# Editing a minibinder against a Chloroflexota redoxin domain-containing protein

The target is a redoxin domain-containing protein from Chloroflexota.

Target sequence, possibly one domain of the protein: MELTPKLPLHKIVPLFTLPDKHGEPLNLAKQRGRNHLALLIFGPDIQPRAYLQELAASAEAWKQLPARGLVVVPDEDSAGALGSLPFSVLIDGAGRVRNQFLPAGAVAGVFALDRYGDLYHQWLVSNAAALPSATEIDGWLQAISMQCSI

Starting binder: MIELIEYSKTKKHEIKKLKIKVLDNDTGKEKEVILIIEIFVKENGIILSSIQVYDPEINFYVNVDNKEGVAEYNLEDLEKGVKVILK

Modelled complex:
Amino acid sequence: MELTPKLPLHKIVPLFTLPDKHGEPLNLAKQRGRNHLALLIFGPDIQPRAYLQELAASAEAWKQLPARGLVVVPDEDSAGALGSLPFSVLIDGAGRVRNQFLPAGAVAGVFALDRYGDLYHQWLVSNAAALPSATEIDGWLQAISMQCSI
Amino acid sequence: MIELIEYSKTKKHEIKKLKIKVLDNDTGKEKEVILIIEIFVKENGIILSSIQVYDPEINFYVNVDNKEGVAEYNLEDLEKGVKVILK
Repeated sequence: MELTPKLPLHKIVPLFTLPDKHGEPLNLAKQRGRNHLALLIFGPDIQPRAYLQELAASAEAWKQLPARGLVVVPDEDSAGALGSLPFSVLIDGAGRVRNQFLPAGAVAGVFALDRYGDLYHQWLVSNAAALPSATEIDGWLQAISMQCSI
Repeated sequence: MIELIEYSKTKKHEIKKLKIKVLDNDTGKEKEVILIIEIFVKENGIILSSIQVYDPEINFYVNVDNKEGVAEYNLEDLEKGVKVILK
């Protein structure tokens, strides 16, 4: 099945404000200007814990770029199932954010953003095996960092 | 019915937030939304612009563009109102 992106490359992605697992809001606009982002959005039909634990080993290296991970999950139970991660975990209970980012048929998406929210690359997947490796994400975050450091 | 609720400008980032009344096409009623206009100057000199509408009743942002969503927006007519069409 071929997935058709909803979001154009080289445009600022839609903003959102979503609560973390403690109910504290995180506004994407307040993340701008400091860190590039690996934005990881999961729908209800995928179990992301093993994948995110694999990516967690990269979190320290991302800080040097600088970059960070931001995870969006569909509900509090999904957030609780993730355990401790070095990423902000946000809950998209209404599904509005994932509907803006994920096309029909996608169970998850990974979005490489610069510090302004400009979309450089996206991986849209219909199953967990298609999720990008830490090396692939790191390569894009490094490329973004080199363009924004001049 | 336009109210400036936030304005900030630096050399690299300009943001303007306006409270506006728009016509909700689904209900036929007026509702208040926040128009967010941003301009960024990236380190490499590229200028990015973003126009989004925020609906605080449902905590939802949508990008406004000229293809699928239309914001009819005229600086001379800001005090007269803004029609936002979301598709």

All structures and binding effects here are computed predictions, not experimental measurements.

## The strands facing target residues I12 to T17

The first variant carries the binder edits F40I, Q52K and N59K, and is likely a large setback for predicted binding. In the starting design, F40 on strand 3 rests against the target's I12, R32 and Y116. Q52 on strand 4 hydrogen-bonds to the target backbone at V13 and L15, and N59 on strand 5 does so at T17. Lysine cannot both donate and accept hydrogen bonds as these amides can, and isoleucine lacks a flat ring. The variant has no reliable placement on the target, so the starting design remains the incumbent, the best design so far.

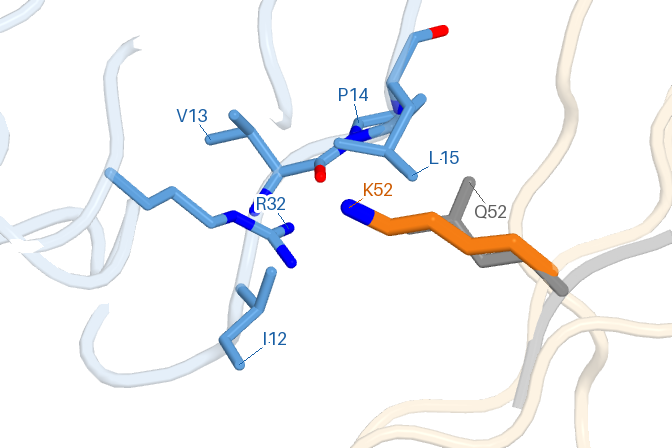
Q52K overlaid on the earlier pose, with the old side chain in gray, the new one in orange, and target I12, V13, P14, L15 and R32 in blue. Here and below, any dashes link polar atoms that lie close in one sampled model; some don't hold up in repeat predictions, and the text doesn't count them.

Next come E43W, L48H and F60T, whose computed effect on binding is strongly detrimental. The binder's loop residue E43 forms a salt bridge with target R115 and a hydrogen bond with target Y116, and tryptophan removes its charge. Histidine brings polarity where binder L48 lies against target I12 and D118, while threonine offers far less surface than binder F60 presents to target R96 and Q100. With no dependable model of the complex, the blame cannot be divided.

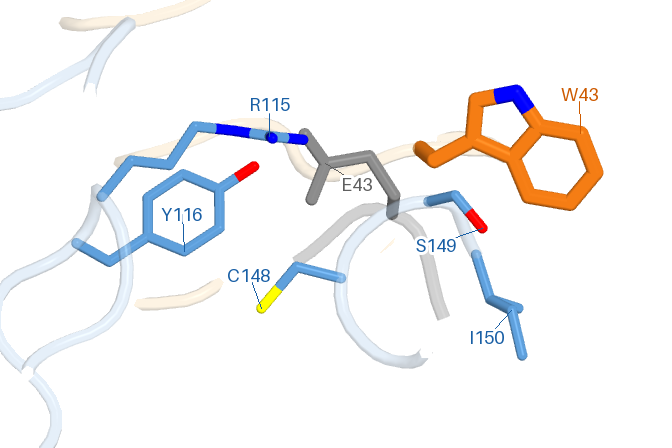
E43W beside target R115, Y116, C148, S149 and I150.

In this binder, the combination of E38D, K42Q and Y61I is predicted to reduce binding sharply. On the incumbent's strand 3, E38 pairs with target R32, while K42 pairs with target D114 and D118 and hydrogen-bonds to target Y120. Aspartate keeps the charge with less reach, whereas glutamine gives up the charge that suits this acidic patch. Isoleucine also replaces the ring that binder Y61 lays against target L15 and F16. No convincing complex emerges.

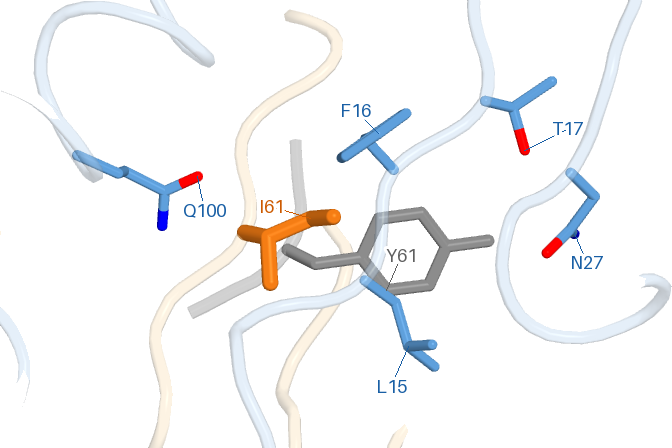
Y61I overlaid on the earlier pose, near target L15, F16, T17, N27 and Q100.

## The side chains against target R32 and R96

Probably, F40R with I58V leaves the binder holding the target much less tightly, according to the prediction. Arginine at binder position 40 would bring a positive charge next to the target's R32, where a neutral ring sits comfortably. The binder's loop residue I58 touches target R96 and hydrogen-bonds to it through the backbone, a bond valine could in principle keep. That makes F40R the likelier culprit, though the variant's placement is too uncertain to confirm it.

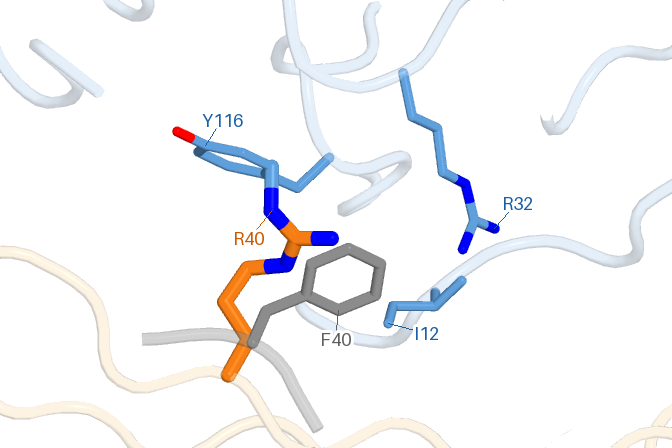
F40R among target I12, R32 and Y116.

The pair F40L and F60M is likely a major setback for modelled binding. Both edits keep a hydrophobic side chain but remove an aromatic ring. In the incumbent, each ring lies against a target arginine, F40 against R32 and F60 against R96, and flat rings can pack well along arginine's side chain. The variant finds no trustworthy fit, suggesting that hydrophobicity alone is insufficient at one or both positions.

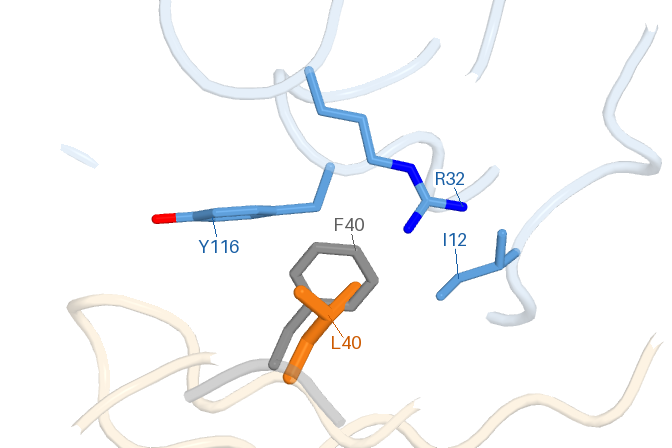
F40L with target I12, R32 and Y116.

For V41G with F60Y, the predicted effect on binding is severely detrimental. Binder V41 only grazes target Y116, but it sits in strand 3 between F40 and K42, and a flexible glycine could loosen that strand. Tyrosine keeps the ring facing target R96 and Q100 but adds a hydroxyl that needs room and a partner. Either could explain why the complex is no longer modelled convincingly.

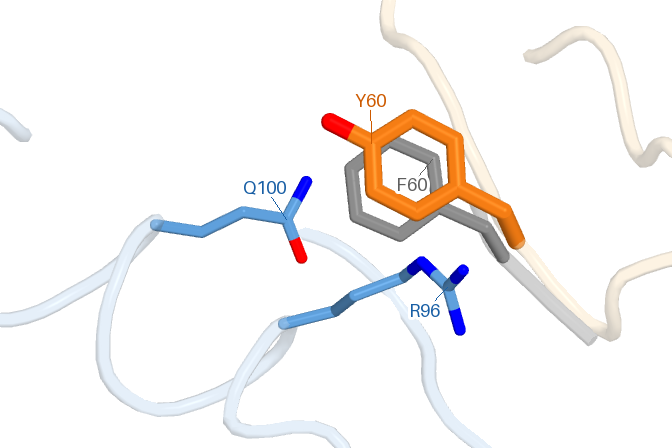
F60Y overlaid on the earlier pose, next to target R96 and Q100.

In this binder, E38Q, S50V and I58E together are expected to reduce binding greatly. Glutamine cannot maintain the binder's salt bridge to target R32, and valine adds branched bulk where binder S50 meets target I12. A glutamate at binder position 58 might seem a good partner for target R96, but it also replaces isoleucine's hydrophobic surface. The prediction settles on no clear arrangement, so there is no evidence that a new pair forms.

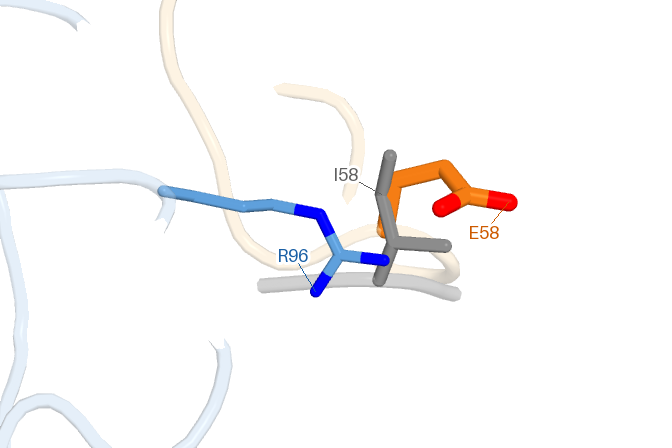
I58E overlaid on the earlier pose, beside target R96.

Probably, K12H with V41H leaves the binder gripping the target much more tightly in the model, and this variant becomes the incumbent. The binder's loop residue K12 has no lasting target contact, whereas H12 settles against target Y116, plausibly because a ring suits that aromatic surface. Binder H41 gives up valine's faint touch on Y116, and binder K42 loses its hydrogen bond to target Y120. The new packing is a reasonable explanation for the gain, but neither edit is tested alone.

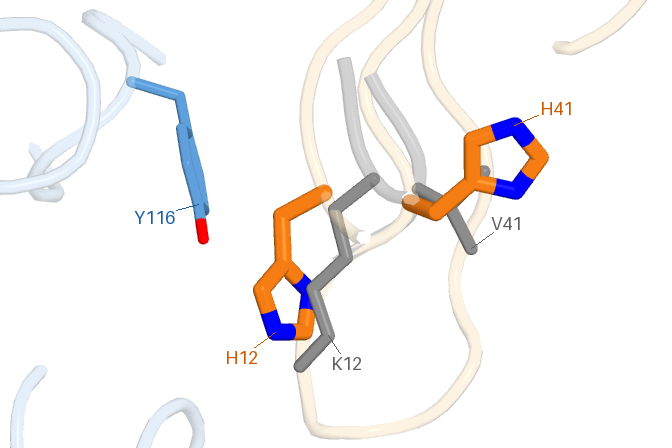
K12H and V41H with target Y116.

## The patches at target L15, F16 and I12

Built on this new incumbent, Y61E with E68D is likely a large setback for computed binding. Binder Y61 covers target L15 and F16 and hydrogen-bonds through its backbone to target Q100. E61 holds no stable contact with the target, and the binder adopts a different pose. Binder position 68, in a loop, makes no sustained contact as either acid. The natural inference is that a charged side chain cannot replace a ring on this hydrophobic patch.

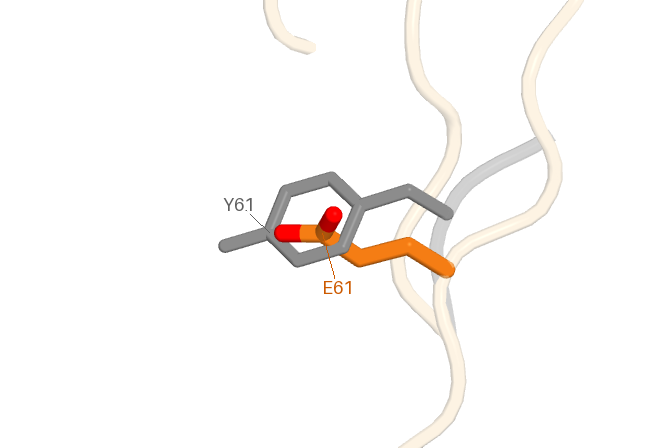
Y61E with the old binder overlaid on the new pose, where no target residue is near enough to be drawn.

The modelled effect of E38D, E43R and N63D on binding is heavily detrimental. Besides the shortened acid facing target R32, the binder now has a positive charge facing target R115. Binder N63 hydrogen-bonds to the backbone of target I12 and lies against P14, and aspartate lacks the amide's ability to donate such a bond. The charge reversal and the lost donor are both plausible causes, but no credible complex is available to check.

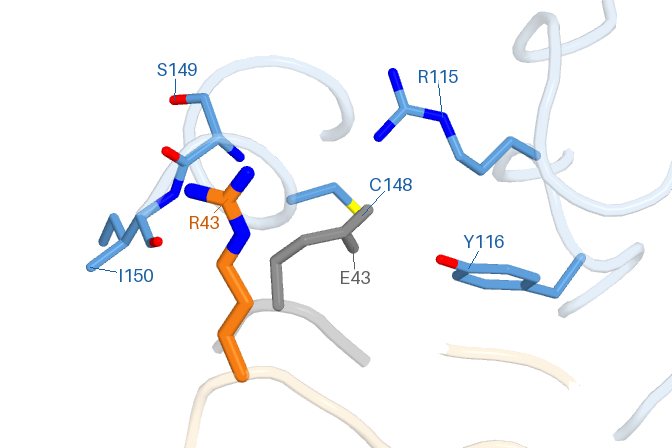
E43R overlaid on the earlier pose, near target R115, Y116, C148, S149 and I150.

In this binder, the set E38K, F40H and L48R is predicted to reduce binding steeply. Lysine turns the binder's attraction to target R32 into a likely repulsion, and histidine puts a smaller, more polar ring against target I12, R32 and Y116. Arginine at binder position 48 could complement target D118, but any such benefit is invisible in a variant that cannot be placed reliably.

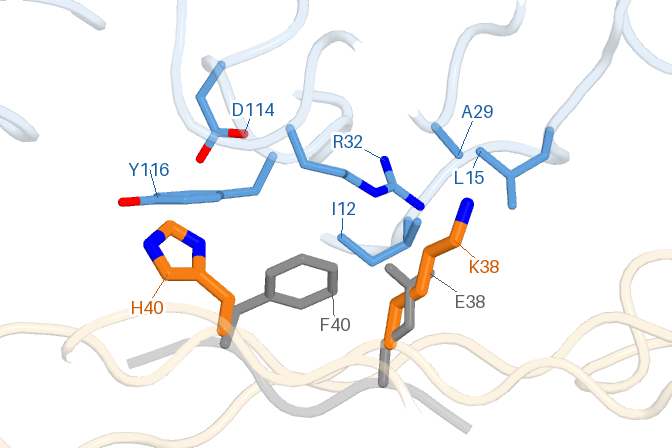
E38K and F40H overlaid on the earlier pose, with target I12, L15, A29, R32, D114 and Y116.

Probably, the trio E38D, S50D and E68D leaves the binder holding the target about as tightly as before in the prediction, so the incumbent stays. Binder D38 keeps the salt bridge to target R32, though it loses glutamate's packing there. Binder D50 touches target I12 as serine does, and D68 still has no persistent partner. Since E38D and E68D are tolerated here, the earlier setbacks that include them more plausibly stem from their companion edits.

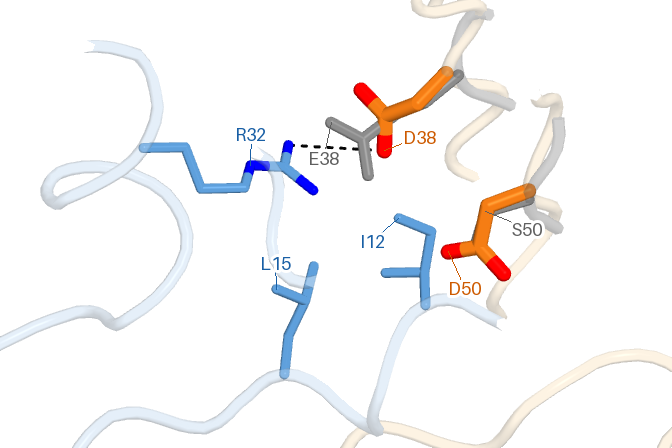
E38D and S50D near target I12, L15 and R32.

The next variant, with I46E, L48K and V84E, is likely a large improvement in predicted binding and takes over as the incumbent. On strand 4, binder K48 keeps leucine's packing against target I12 and D118, while adding a salt bridge to D118 and a hydrogen bond to the backbone of target H10. Lysine seems suited to this mixed surface, having a hydrocarbon stem and a charged tip. Elsewhere, binder D65 gains a salt bridge to target K11.

Binder I46 has no regular target contact, and its replacement, E46, sits close to the like charge of target D118. Position 84, in the binder's helix, has no lasting contact before or after. K48 offers the clearest explanation, but the gain belongs to the edits as a group.

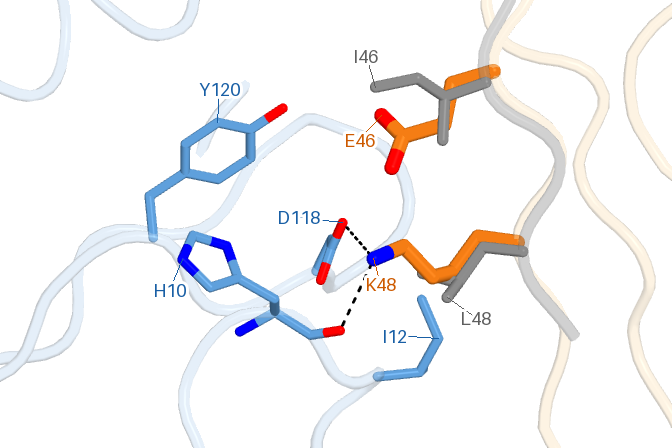
L48K and I46E with target H10, I12, D118 and Y120.

## The binder's framework and the loop facing target R115

The computed effect of I2G, V70T and K80E on binding is detrimental, though not drastically so. These binder positions lie in strand 1, a loop and the helix, respectively, and none holds a steady target contact before or after the edits. The contacts therefore do not explain the loss. An effect on the binder's own fold is possible, since glycine generally supports a strand poorly.

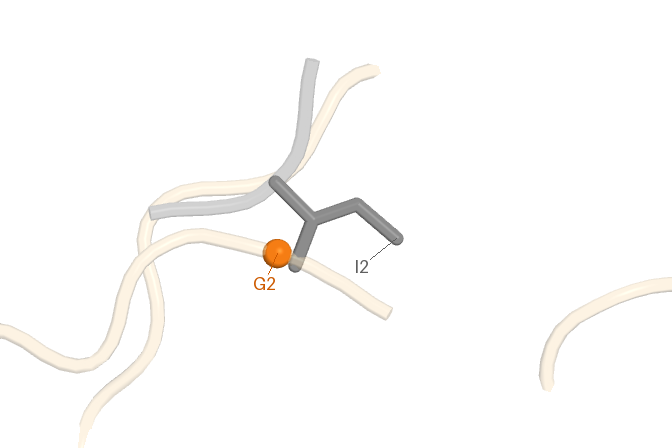
I2G, with no target residue near enough to be drawn.

In this binder, F40K, E43A and I58L together are expected to reduce binding substantially. Lysine replaces the ring beside target R32 with a like charge. Alanine removes the binder's salt bridge to target R115 and the side chain that now packs against both Y116 and I150 of the target. Leucine is a milder change in shape beside target R96. The resulting complex is too uncertain to separate these effects.

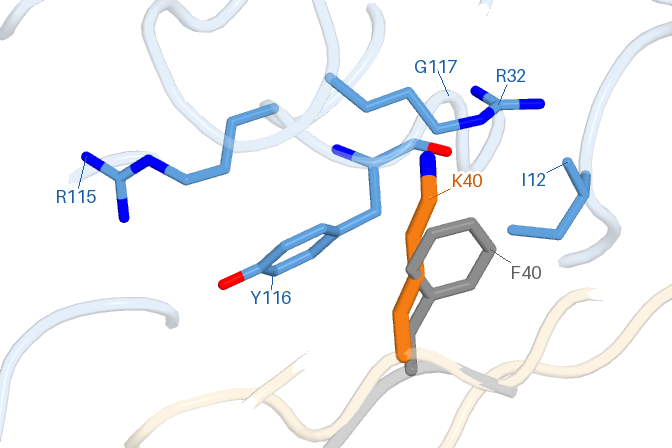
F40K overlaid on the earlier pose, among target I12, R32, R115, Y116 and G117.

Probably, E43F, F60R and D65W leave the binder far less tightly attached to the target, as modelled. E43F and D65W exchange binder acids for aromatic rings, giving up the salt bridges to target R115 and K11. F60R makes a roughly opposite trade, putting a positive charge against target R96. No dependable binding arrangement appears, consistent with these sites needing different kinds of side chain.

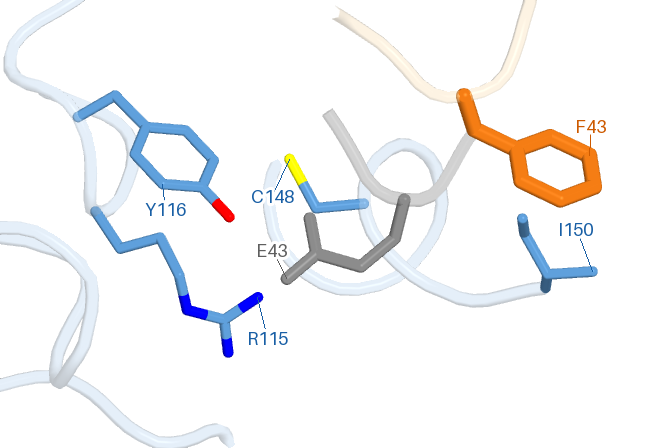
E43F overlaid on the earlier pose, beside target R115, Y116, C148 and I150.

The pair E43D and I58W is likely a serious setback for predicted binding. Aspartate keeps the charge of binder E43 but may be too short to reach target R115 and Y116 together. Tryptophan is much bulkier than the isoleucine lying against target R96. Lost reach or crowding could each be responsible, and the model gives no firm placement to distinguish them.

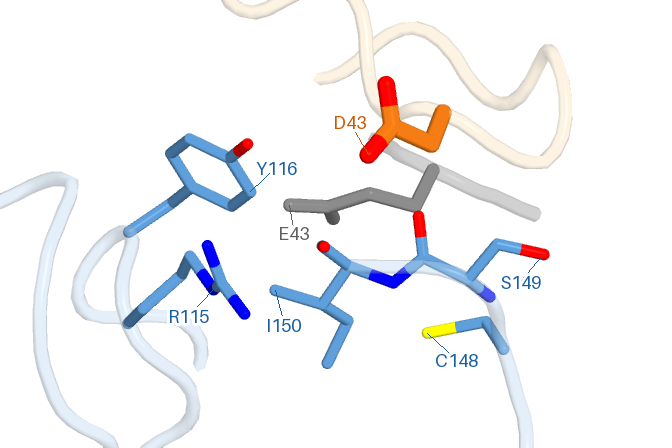
E43D with target R115, Y116, C148, S149 and I150.

For F40L, E46I and Y61M, the expected effect on binding is strongly detrimental. Restoring isoleucine at binder position 46 removes the like charge near target D118. The other edits, however, take away the rings that meet target I12, R32 and Y116 on one side and L15 and F16 on the other. The variant has no well-defined position on the target, so it cannot show whether E46 itself helps or hurts.

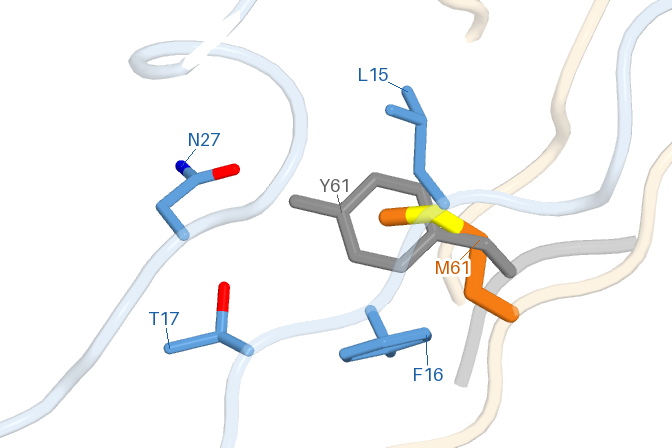
Y61M overlaid on the earlier pose, near target L15, F16, T17 and N27.

## The whole interface

The best design overall carries K12H, V41H, I46E, L48K and V84E. Its predicted binding is far better than that of the starting design, and its interface is modelled with confidence.

Final binder: MIELIEYSKTKHHEIKKLKIKVLDNDTGKEKEVILIIEIFHKENGEIKSSIQVYDPEINFYVNVDNKEGVAEYNLEDLEKGVKEILK

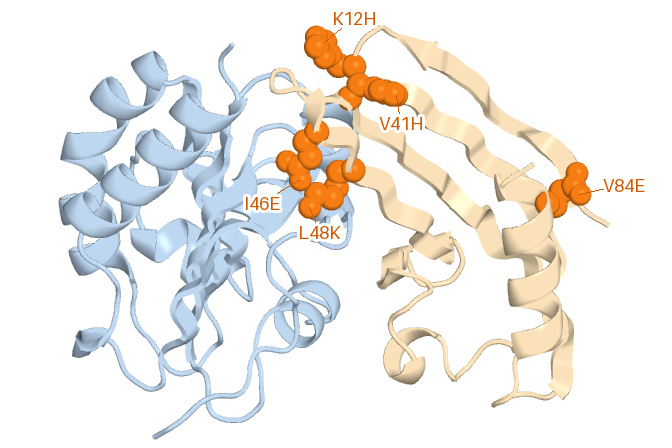
The final complex, with the target in pale blue, the binder in pale orange and the side chains that differ from the start as orange spheres.

The predictions favor keeping the binder's aromatic side chains: F40 against target I12, R32 and Y116, F60 against R96 and Q100, and Y61 against L15 and F16. They also favor designs that retain I58 beside target R96, and the amides Q52, N59 and N63 along the target backbone between I12 and T17. A histidine at binder position 12, packed on target Y116, accompanies a large predicted gain.

Around these contacts, the predictions favor complementary charges. Binder position 38 suits either acid opposite target R32, E43 meets target R115, and D65 meets target K11. Binder K42 and K48 serve the target's acidic patch, with K42 reaching D114 and both reaching D118. Binder position 50 accepts serine or aspartate.

The predictions argue against removing the aromatic rings, placing positive charges opposite the target's arginines, or putting an acid on the L15 and F16 patch. Because every variant combines edits, these preferences are firmer as a pattern than as a verdict on any single residue.